Client: The target is the PD-(D/E)XK nuclease domain-containing protein from Lachnospiraceae, with this sequence: MENGRFLLKIPNEEVKLIFRKTVVEWFHAKVATVDRSELFRAMWEGNAQKATVILSDLLFNTISYHDYKEDFYHAFIAGVFTGAGYYVESNREHGTGRTDIVVRDRSSRRVMIIEAKRANAPDLLEAGCRDAVRQIDDRRYAAEFVKGYRSVICYGIAFYNKECLVMKFGTAEN
The starting binder is a 68-residue minibinder: MSLEELVEKYEKAQEKALKLIKEMEEEMEKGNLSSDEFFMYVSEILKLYEEMNELEEEIEEALEEEEQ

This is the structural model for those sequences.
Amino acid sequence: MENGRFLLKIPNEEVKLIFRKTVVEWFHAKVATVDRSELFRAMWEGNAQKATVILSDLLFNTISYHDYKEDFYHAFIAGVFTGAGYYVESNREHGTGRTDIVVRDRSSRRVMIIEAKRANAPDLLEAGCRDAVRQIDDRRYAAEFVKGYRSVICYGIAFYNKECLVMKFGTAEN
Amino acid sequence: MSLEELVEKYEKAQEKALKLIKEMEEEMEKGNLSSDEFFMYVSEILKLYEEMNELEEEIEEALEEEEQ
Repeated sequence: MENGRFLLKIPNEEVKLIFRKTVVEWFHAKVATVDRSELFRAMWEGNAQKATVILSDLLFNTISYHDYKEDFYHAFIAGVFTGAGYYVESNREHGTGRTDIVVRDRSSRRVMIIEAKRANAPDLLEAGCRDAVRQIDDRRYAAEFVKGYRSVICYGIAFYNKECLVMKFGTAEN
Repeated sequence: MSLEELVEKYEKAQEKALKLIKEMEEEMEKGNLSSDEFFMYVSEILKLYEEMNELEEEIEEALEEEEQ
């Protein structure tokens, strides 16, 4: 006997994938009119403070009031980096799997790993960032890139409504 | 609610979600999708996801009871 998931014509995960791609495309279209070069420069340079300011402003100007789930903010980040000459890979939930976003800049041989978390209140943004950074470390997300890239930079980003906080995790040396 | 009724509700919710996603995608391609409209679609689709997740749990419970 197959369980209920196998009795269904289209699995819930496939519907989530289609939806996520559409949301990422919408965010990309919205942010494409904004010069994002300062945000990218700050994030590649490890300037989490400046990244927080720029990304928060972009988020505030891009979304409206809703009860957002973590996947929504994940799509927002993927959309911000899409189409800027980077290779963006979004690791989707796989039950026990990886949920980070990987941004590859092949010409400069550098990679950025981002873990996004939803916070339940604005005063929990810092804790959310720490949880995100701890997850990157615990699951060793950076390990696979150390051999092939000059640098690996990692960020935890926590979101609450239209606010975010960016926290840098240590950089692996090549 | 019977297993058959649970599965039927799940499939209807999924069909609605896929329809809304397709409509949202079409309106984006035409350039007719305002921010308010986009977030209206997002809100409706997320509600359907929550319904599908709840129904999935109920279906699993019903299957487990039958396989006891």
How does it sit?

Consultant: As two helices joined by a short loop, both modelled against the target. Poses and outcomes here are all computed, and only experiments could confirm them. Helix 1 runs along the target's N12 to W26 stretch: the binder's L18 meets V15, I21 meets I18 and F19, and M28 meets T22, E25 and W26. On helix 2, F38 and F39 cover W26, with F39 reaching on to I63, S64, H66, Y68 and F72. Further along, V42, I45 and L46 gather around F19, and Y49 hydrogen-bonds to the backbone of V15 and K16. It is a largely greasy interface with a few polar contacts at its edges.

Client: Start with E11V/F39T. Position 11 is on helix 1 and has no steady target contact; F39 is the broad aromatic on helix 2. Does the mutant improve complementarity with the target?

Consultant: No, predicted binding worsens, and the current lead stays the starting design. F39 covers W26, Y68, F72 and the loop between them. With the pair of changes, the model no longer places the binder dependably, so no new contacts can be read. Threonine is much smaller than phenylalanine and probably leaves that surface poorly covered, though E11V could also contribute.

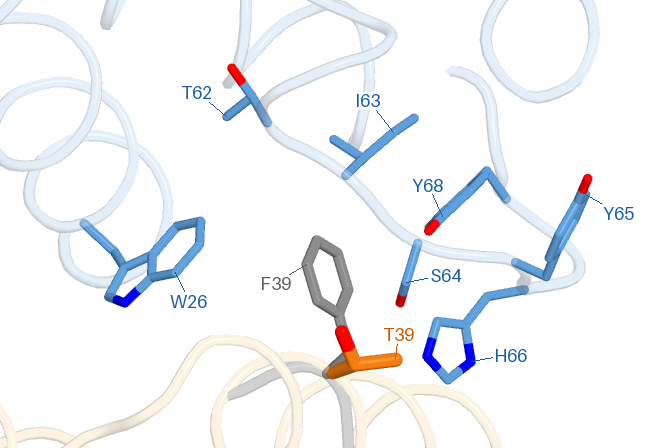
F39T laid onto the earlier design's pose, with the old side chain gray, the new one orange, and the target's W26, T62, I63, S64, Y65, H66 and Y68 blue. Only one of the repeated predictions is pictured each time, with dashes for its possible hydrogen bonds; a bond that most other predictions lack is treated as absent in the text.

Client: Next, S35L/V42M/I59L, all on helix 2. I'd welcome your opinion on whether it pushes affinity up or down.

Consultant: Down, by prediction, so the lead is unchanged. S35 sits against the target's W26, and V42 packs on F19 and F72, while I59 touches nothing steadily. The mutant's pose is too uncertain to show what replaces those contacts. Larger side chains at 35 and 42 may crowd places that suit small ones, but the three changes can't be separated.

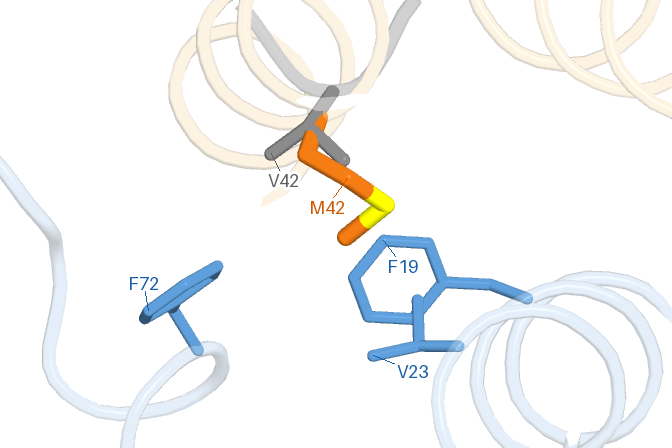
V42M beside the target's F19, V23 and F72.

Client: Is M28E/S35Y/E60D a neutral change as far as binding goes? M28 is near the end of helix 1, and the other two are on helix 2.

Consultant: No, it's predicted to be detrimental, and the starting design remains the lead. M28 packs against T22, E25 and W26 of the target, S35 touches W26, and E60 only grazes R5. None of these contacts can be relied on in the mutant. The likeliest problem is M28E, which sets a negative charge next to the target's own E25, but the other changes may share the blame.

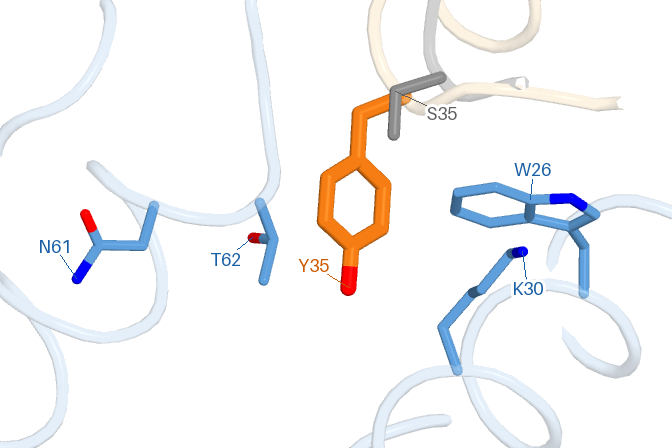
S35Y near the target's W26, K30, N61 and T62.

Client: Does V7K/Y10L/Y49Q undermine what the current lead already does well? Positions 7 and 10 are on helix 1; Y49 is the helix 2 residue bonded to the V15 and K16 backbone.

Consultant: No, it builds on it: predicted binding is far better, and all three changes carry forward. That happens even though Q49 gives up the tyrosine's hydrogen bonds and keeps only packing on K16. K7 makes no steady contact, and L10 just brushes N12. Meanwhile the binder's unchanged Q14 gains a hydrogen bond to the target's N12, and M52 packs on N12 and bonds to it through its backbone. Losing the bulky ring at 49 may make room for some of this, but no single change can be credited.

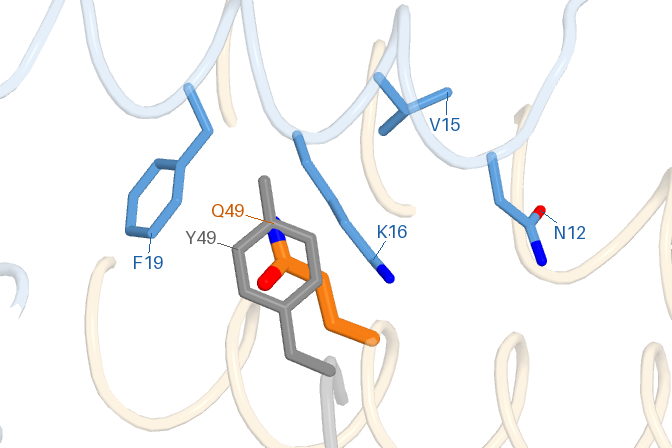
Y49Q beside the target's N12, V15, K16 and F19.

Client: From that lead, does Q14Y/S35W/F39M help or hurt? Q14 is on helix 1, and the other two face the W26 region from helix 2.

Consultant: It hurts, and badly, according to the prediction; the lead stands. Q14 had bonded to N12 and to the backbone of the target's I10. Y14 packs on P11 and V15 and bonds to the target's E14 instead. W35 finds plenty to touch, including W26, I63, S64, Y65 and Y68, while M39 shifts to Y65 and F72. So more contact at position 35 doesn't rescue the mutant. Losing the glutamine's polar bonds to N12 and I10 is one plausible cost among three changes.

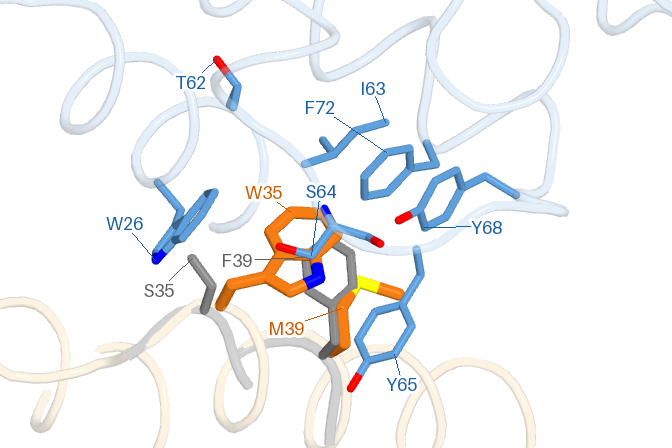
S35W and F39M near the target's W26, T62, I63, S64, Y65, Y68 and F72.

Client: Does L10I/Q14E, both on helix 1, improve complementarity?

Consultant: No, binding is expected to worsen, so neither change is kept. I10 now packs on the target's P11, but E14 loses the hydrogen bonds that Q14 made to N12 and to the I10 backbone. It also lies close to the target's E14. Two negative charges side by side should repel, which is a reasonable explanation for the drop, though L10I came along with it.

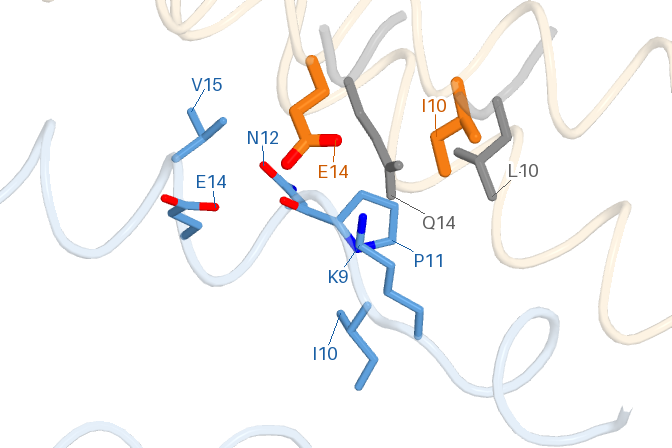
L10I and Q14E beside the target's K9, I10, P11, N12, E14 and V15.

Client: I'd welcome your opinion on I21H/F39G/I45V. I21 and I45 both pack on the target's F19, from helix 1 and helix 2. Affinity up or down?

Consultant: Neither direction, it seems: the prediction is about level, and the lead stays as it was. H21 still packs on F19, adds I18 and T22, and gains a hydrogen bond to T22. V45 keeps its packing on F19. G39, with no side chain to speak of, gives up F39's packing on Y68 and F72. Gains around 21 may offset the loss at 39, but the mutant doesn't test them separately.

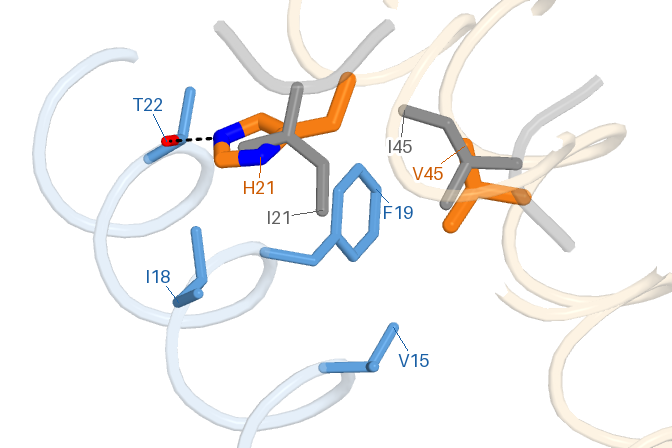
I21H and I45V near the target's V15, I18, F19 and T22.

Client: Is A17E/L18F/F38D neutral? A17 and L18 are on helix 1 near V15, and F38 is on helix 2 against V23 and W26.

Consultant: No, it's detrimental, with a large predicted loss, and the lead doesn't change. A17 only skims V15, but L18 packs on V15 and the target's I10, and F38 packs on V23 and W26. The model can't settle on a placement for the mutant. An aspartate facing those greasy side chains is a poor match in polarity, and is probably part of the trouble, with the other two changes unresolved.

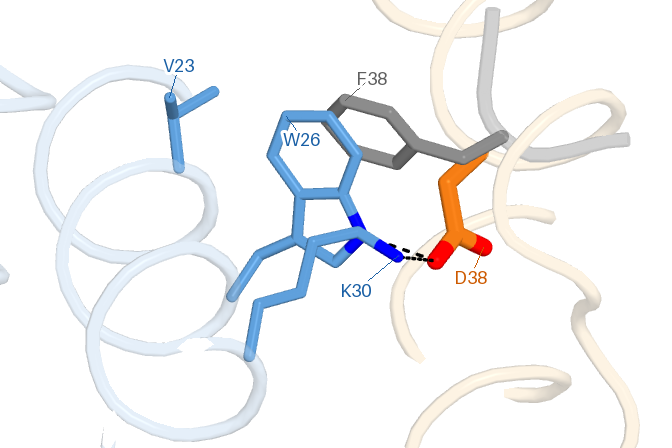
F38D beside the target's V23, W26 and K30.

Client: Does F39Y/Q49E, two helix 2 changes, undermine what the lead does well?

Consultant: No, it adds to it: predicted binding is better, and both changes join the lead. Y39 keeps its packing on Y68, though it lets go of F72. E49 still packs on K16 and gains a salt bridge with the target's R20. Opposite charges pairing there probably help, but Y39 arrived at the same time and can't be ruled out as the source.

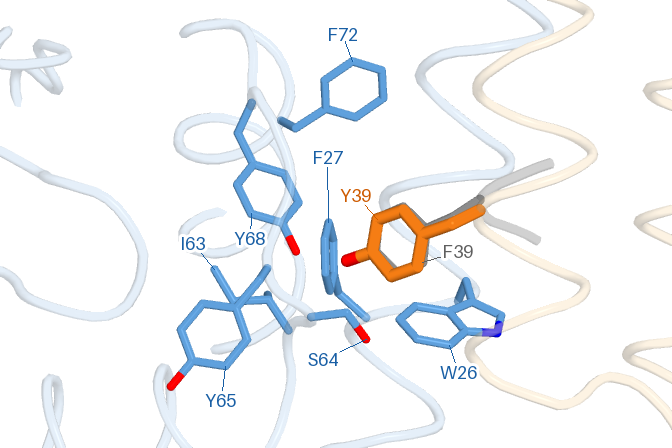
F39Y near the target's W26, F27, I63, S64, Y65, Y68 and F72.

Client: Now F38L/L46K/I59F, again all on helix 2. Does it help or hurt?

Consultant: It helps, by prediction, and all three are carried forward. L38 stays on W26 and trades V23 for F72. K46 still packs on F19, now with a salt bridge to D71 in place of the old packing on F72. F59 touches nothing steadily. Nearby, L33 in the loop gains a backbone hydrogen bond to W26, and S35 bonds to the S64 backbone. The lysine's charge suits D71, a likely contributor, although the three changes aren't separated.

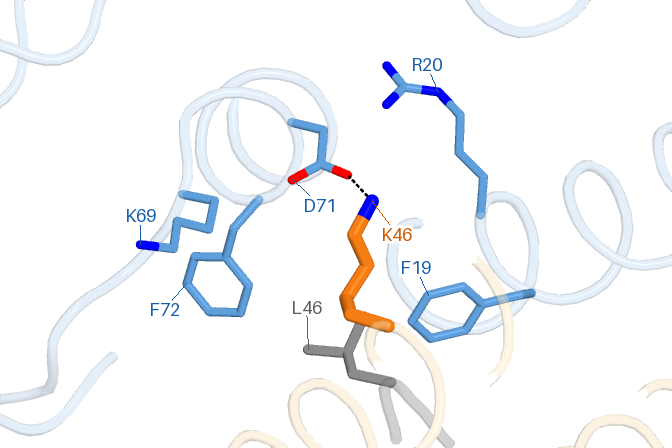
L46K beside the target's F19, R20, K69, D71 and F72.

Client: Does Q14F/N32T/L63I improve complementarity? Q14 is back in play, N32 is in the loop, and L63 is near the end of helix 2; those last two lack steady contacts.

Consultant: No, predicted binding becomes far worse, and the lead holds. F14 packs on P11 and V15 but can't replace Q14's hydrogen bonds to N12 and the I10 backbone. I63 picks up the target's R5, and T32 still touches nothing. Elsewhere, K46 and E49 lose their packing on F19. The missing polar bonds at position 14 are a sensible suspect, not a proven one.

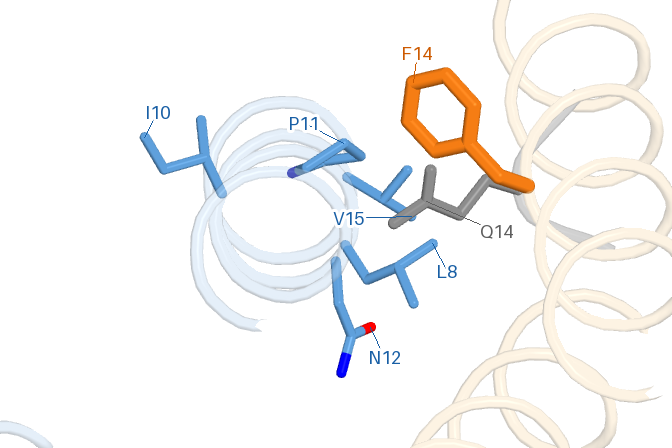
Q14F near the target's L8, I10, P11, N12 and V15.

Client: I'd welcome your opinion on Q14L/L33K/E60R. L33 is the loop residue on W26, and E60 has no steady contact. Up or down?

Consultant: Down, and the predicted drop is large, so the lead keeps Q14, L33 and E60. The mutant has no dependable pose. Leucine can't make the hydrogen bonds that glutamine makes at 14, and that may matter here, but L33K also replaces a greasy side chain that packs on W26. The two can't be told apart.

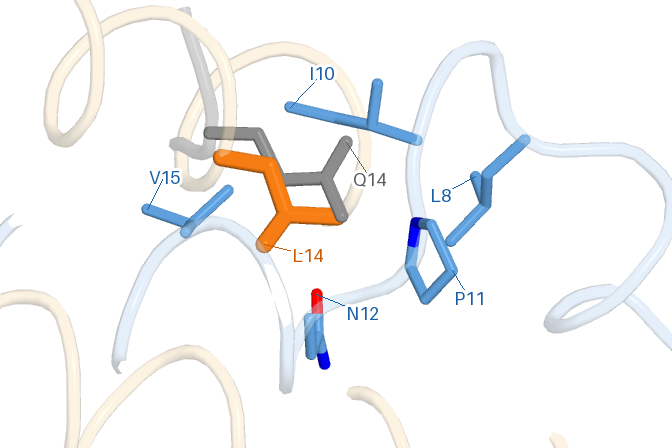
Q14L laid onto the earlier design's pose, near the target's L8, I10, P11, N12 and V15.

Client: Is S34N/M52S/F59R neutral? S34 is in the loop, barely reaching W26; M52 is on helix 2 against N12 and V15; F59 is free of steady contact.

Consultant: No, it's predicted to be strongly detrimental, and the lead remains. M52 packs on N12 and V15 and bonds to N12 through its backbone. The prediction loses its grip on where the mutant sits. Serine is too short to cover what methionine covers, which is the simplest explanation, though the other two changes aren't cleared.

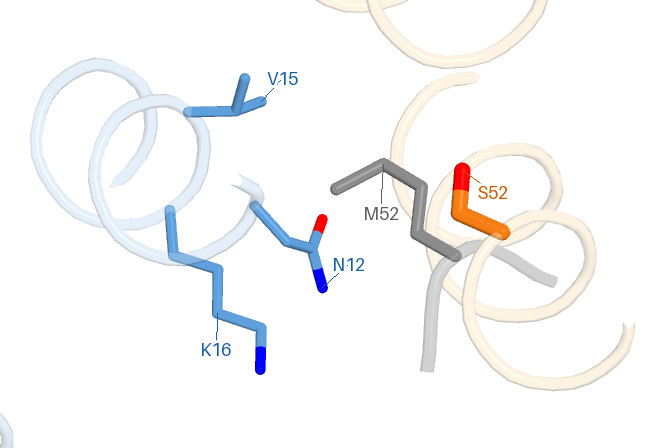
M52S beside the target's N12, V15 and K16.

Client: Does L18I/L33F undermine the lead? L18 packs on V15 from helix 1, and L33 on W26 from the loop.

Consultant: Yes, it undermines it, with a far worse prediction, so both leucines stay. The contacts don't really explain why. I18 still packs on V15, and F33 keeps both its packing on W26 and its backbone hydrogen bond there. M24 even gains F19, while I21 loses I18 and M28 loses E25. Those are small shifts for so large a drop.

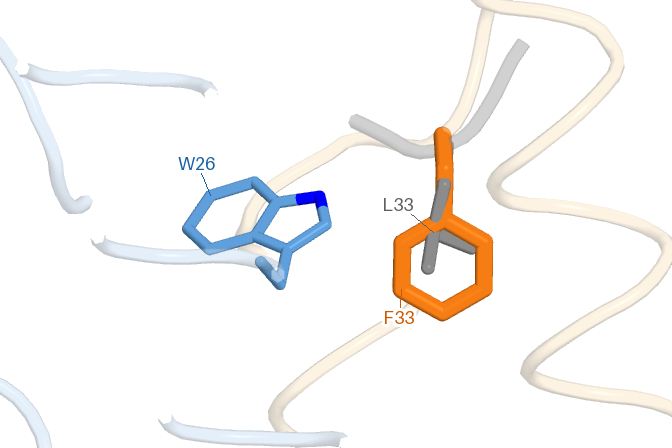
L33F against the target's W26.

Client: Does D36Y/L38F help or hurt? Both are on helix 2, and the second restores the starting residue at 38.

Consultant: It hurts a great deal, by prediction, and the lead is untouched. D36 hydrogen-bonds to S64 and H66; Y36 packs on Y65 instead. F38 returns to V23 and W26 and leaves F72. L33 also loses its backbone bond to W26. Giving up the aspartate's polar contacts probably costs something, but the share due to F38 is unknown.

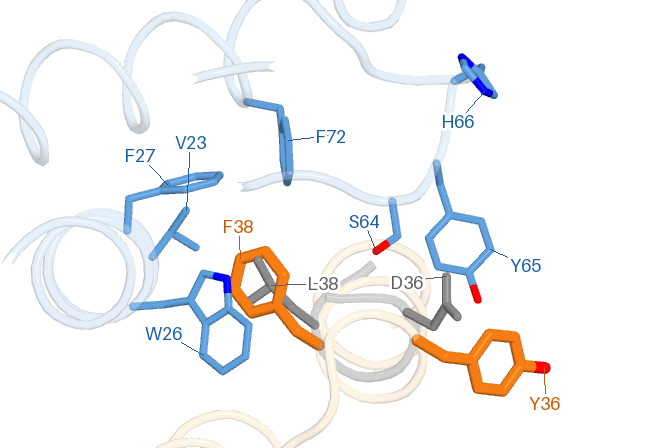
D36Y and L38F near the target's V23, W26, F27, S64, Y65, H66 and F72.

Client: Does L18Y/M28W/Y39N improve complementarity? That's two helix 1 residues, plus the tyrosine on helix 2.

Consultant: No, binding is predicted to be far worse, and the lead stays put. In it, Y39 packs on H66, D67 and Y68 and hydrogen-bonds to the D67 backbone, L18 covers V15, and M28 covers T22, E25 and W26. No trustworthy arrangement emerges for the mutant. Asparagine lacks the aromatic ring that covers Y68, one probable loss, while the bulkier residues at 18 and 28 could also be at fault.

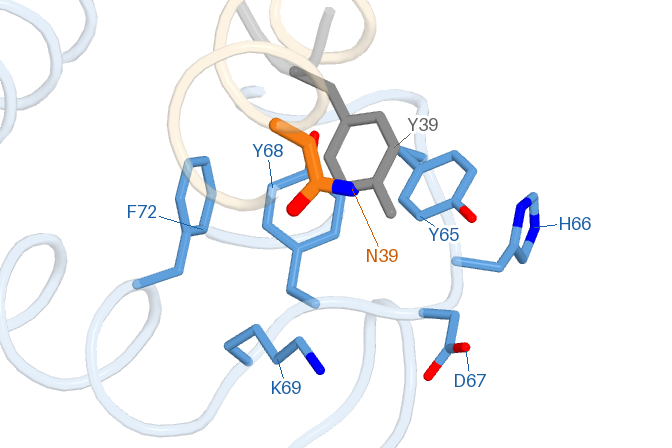
Y39N beside the target's Y65, H66, D67, Y68, K69 and F72.

Client: I'd welcome your opinion on L18A/Y39M, which touches two of those positions again. Up or down?

Consultant: Down, with another large predicted loss, so the lead keeps L18 and Y39. The mutant's placement is again unreliable. Methionine can pack but can't make the tyrosine's side-chain hydrogen bond to the D67 backbone, and alanine offers V15 much less than leucine does. Either could be responsible.

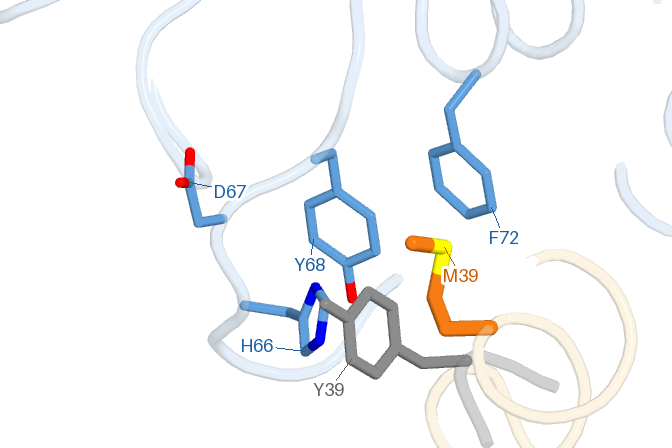
Y39M near the target's H66, D67, Y68 and F72.

Client: So which design finishes on top?

Consultant: The F38L/L46K/I59F mutant, which also carries V7K, Y10L, F39Y and Y49E from the earlier steps. It is predicted to bind far better than the starting design, with a confidently modelled interface: MSLEELKEKLEKAQEKALKLIKEMEEEMEKGNLSSDELYMYVSEIKKLEEEMNELEEEFEEALEEEEQ

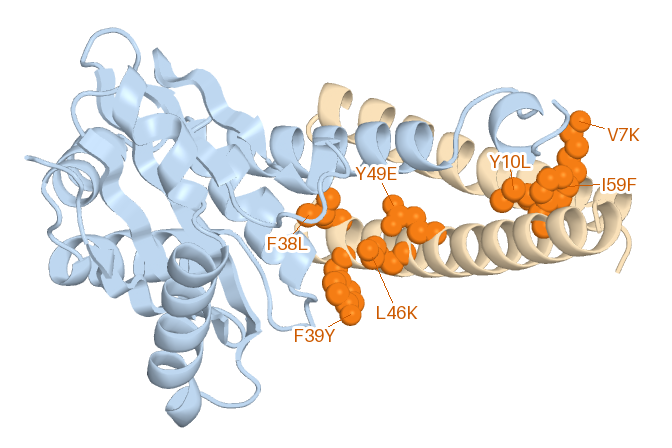
The whole final complex, with the target pale blue, the binder pale orange, and the side chains that differ from the start as orange spheres.

Client: What does this target want from a binder?

Consultant: The predictions favor a greasy core with well-placed polar partners around it. On helix 1, keep leucine at 18 against V15: phenylalanine, isoleucine, tyrosine and alanine all came in losing mutants. Keep methionine at 28 by T22, E25 and W26, where glutamate and tryptophan both went with losses. Glutamine at 14 looks valuable for its bonds to N12 and the I10 backbone, since tyrosine, glutamate, phenylalanine and leucine all accompanied losses.

Around W26, leucine suits 33 and 38, and small serine suits 35, where leucine, tyrosine and tryptophan all went with worse predictions. Aspartate at 36 serves S64 and H66. Tyrosine looks best at 39, against H66, D67 and Y68, though glycine was tolerated there in an earlier lead. Around F19, valine at 42 and isoleucine at 45 fit, and valine at 45 also seems acceptable. Methionine at 52 covers N12 and V15.

Charge belongs where it finds its opposite: lysine at 46 for D71, glutamate at 49 near K16 and R20. Avoid acids near the target's E14 and E25 or facing V23 and W26, and don't assume that a bigger side chain with more contacts will be predicted to bind more tightly. Most of these changes were tried in company, so treat each lesson as a lead to test alone.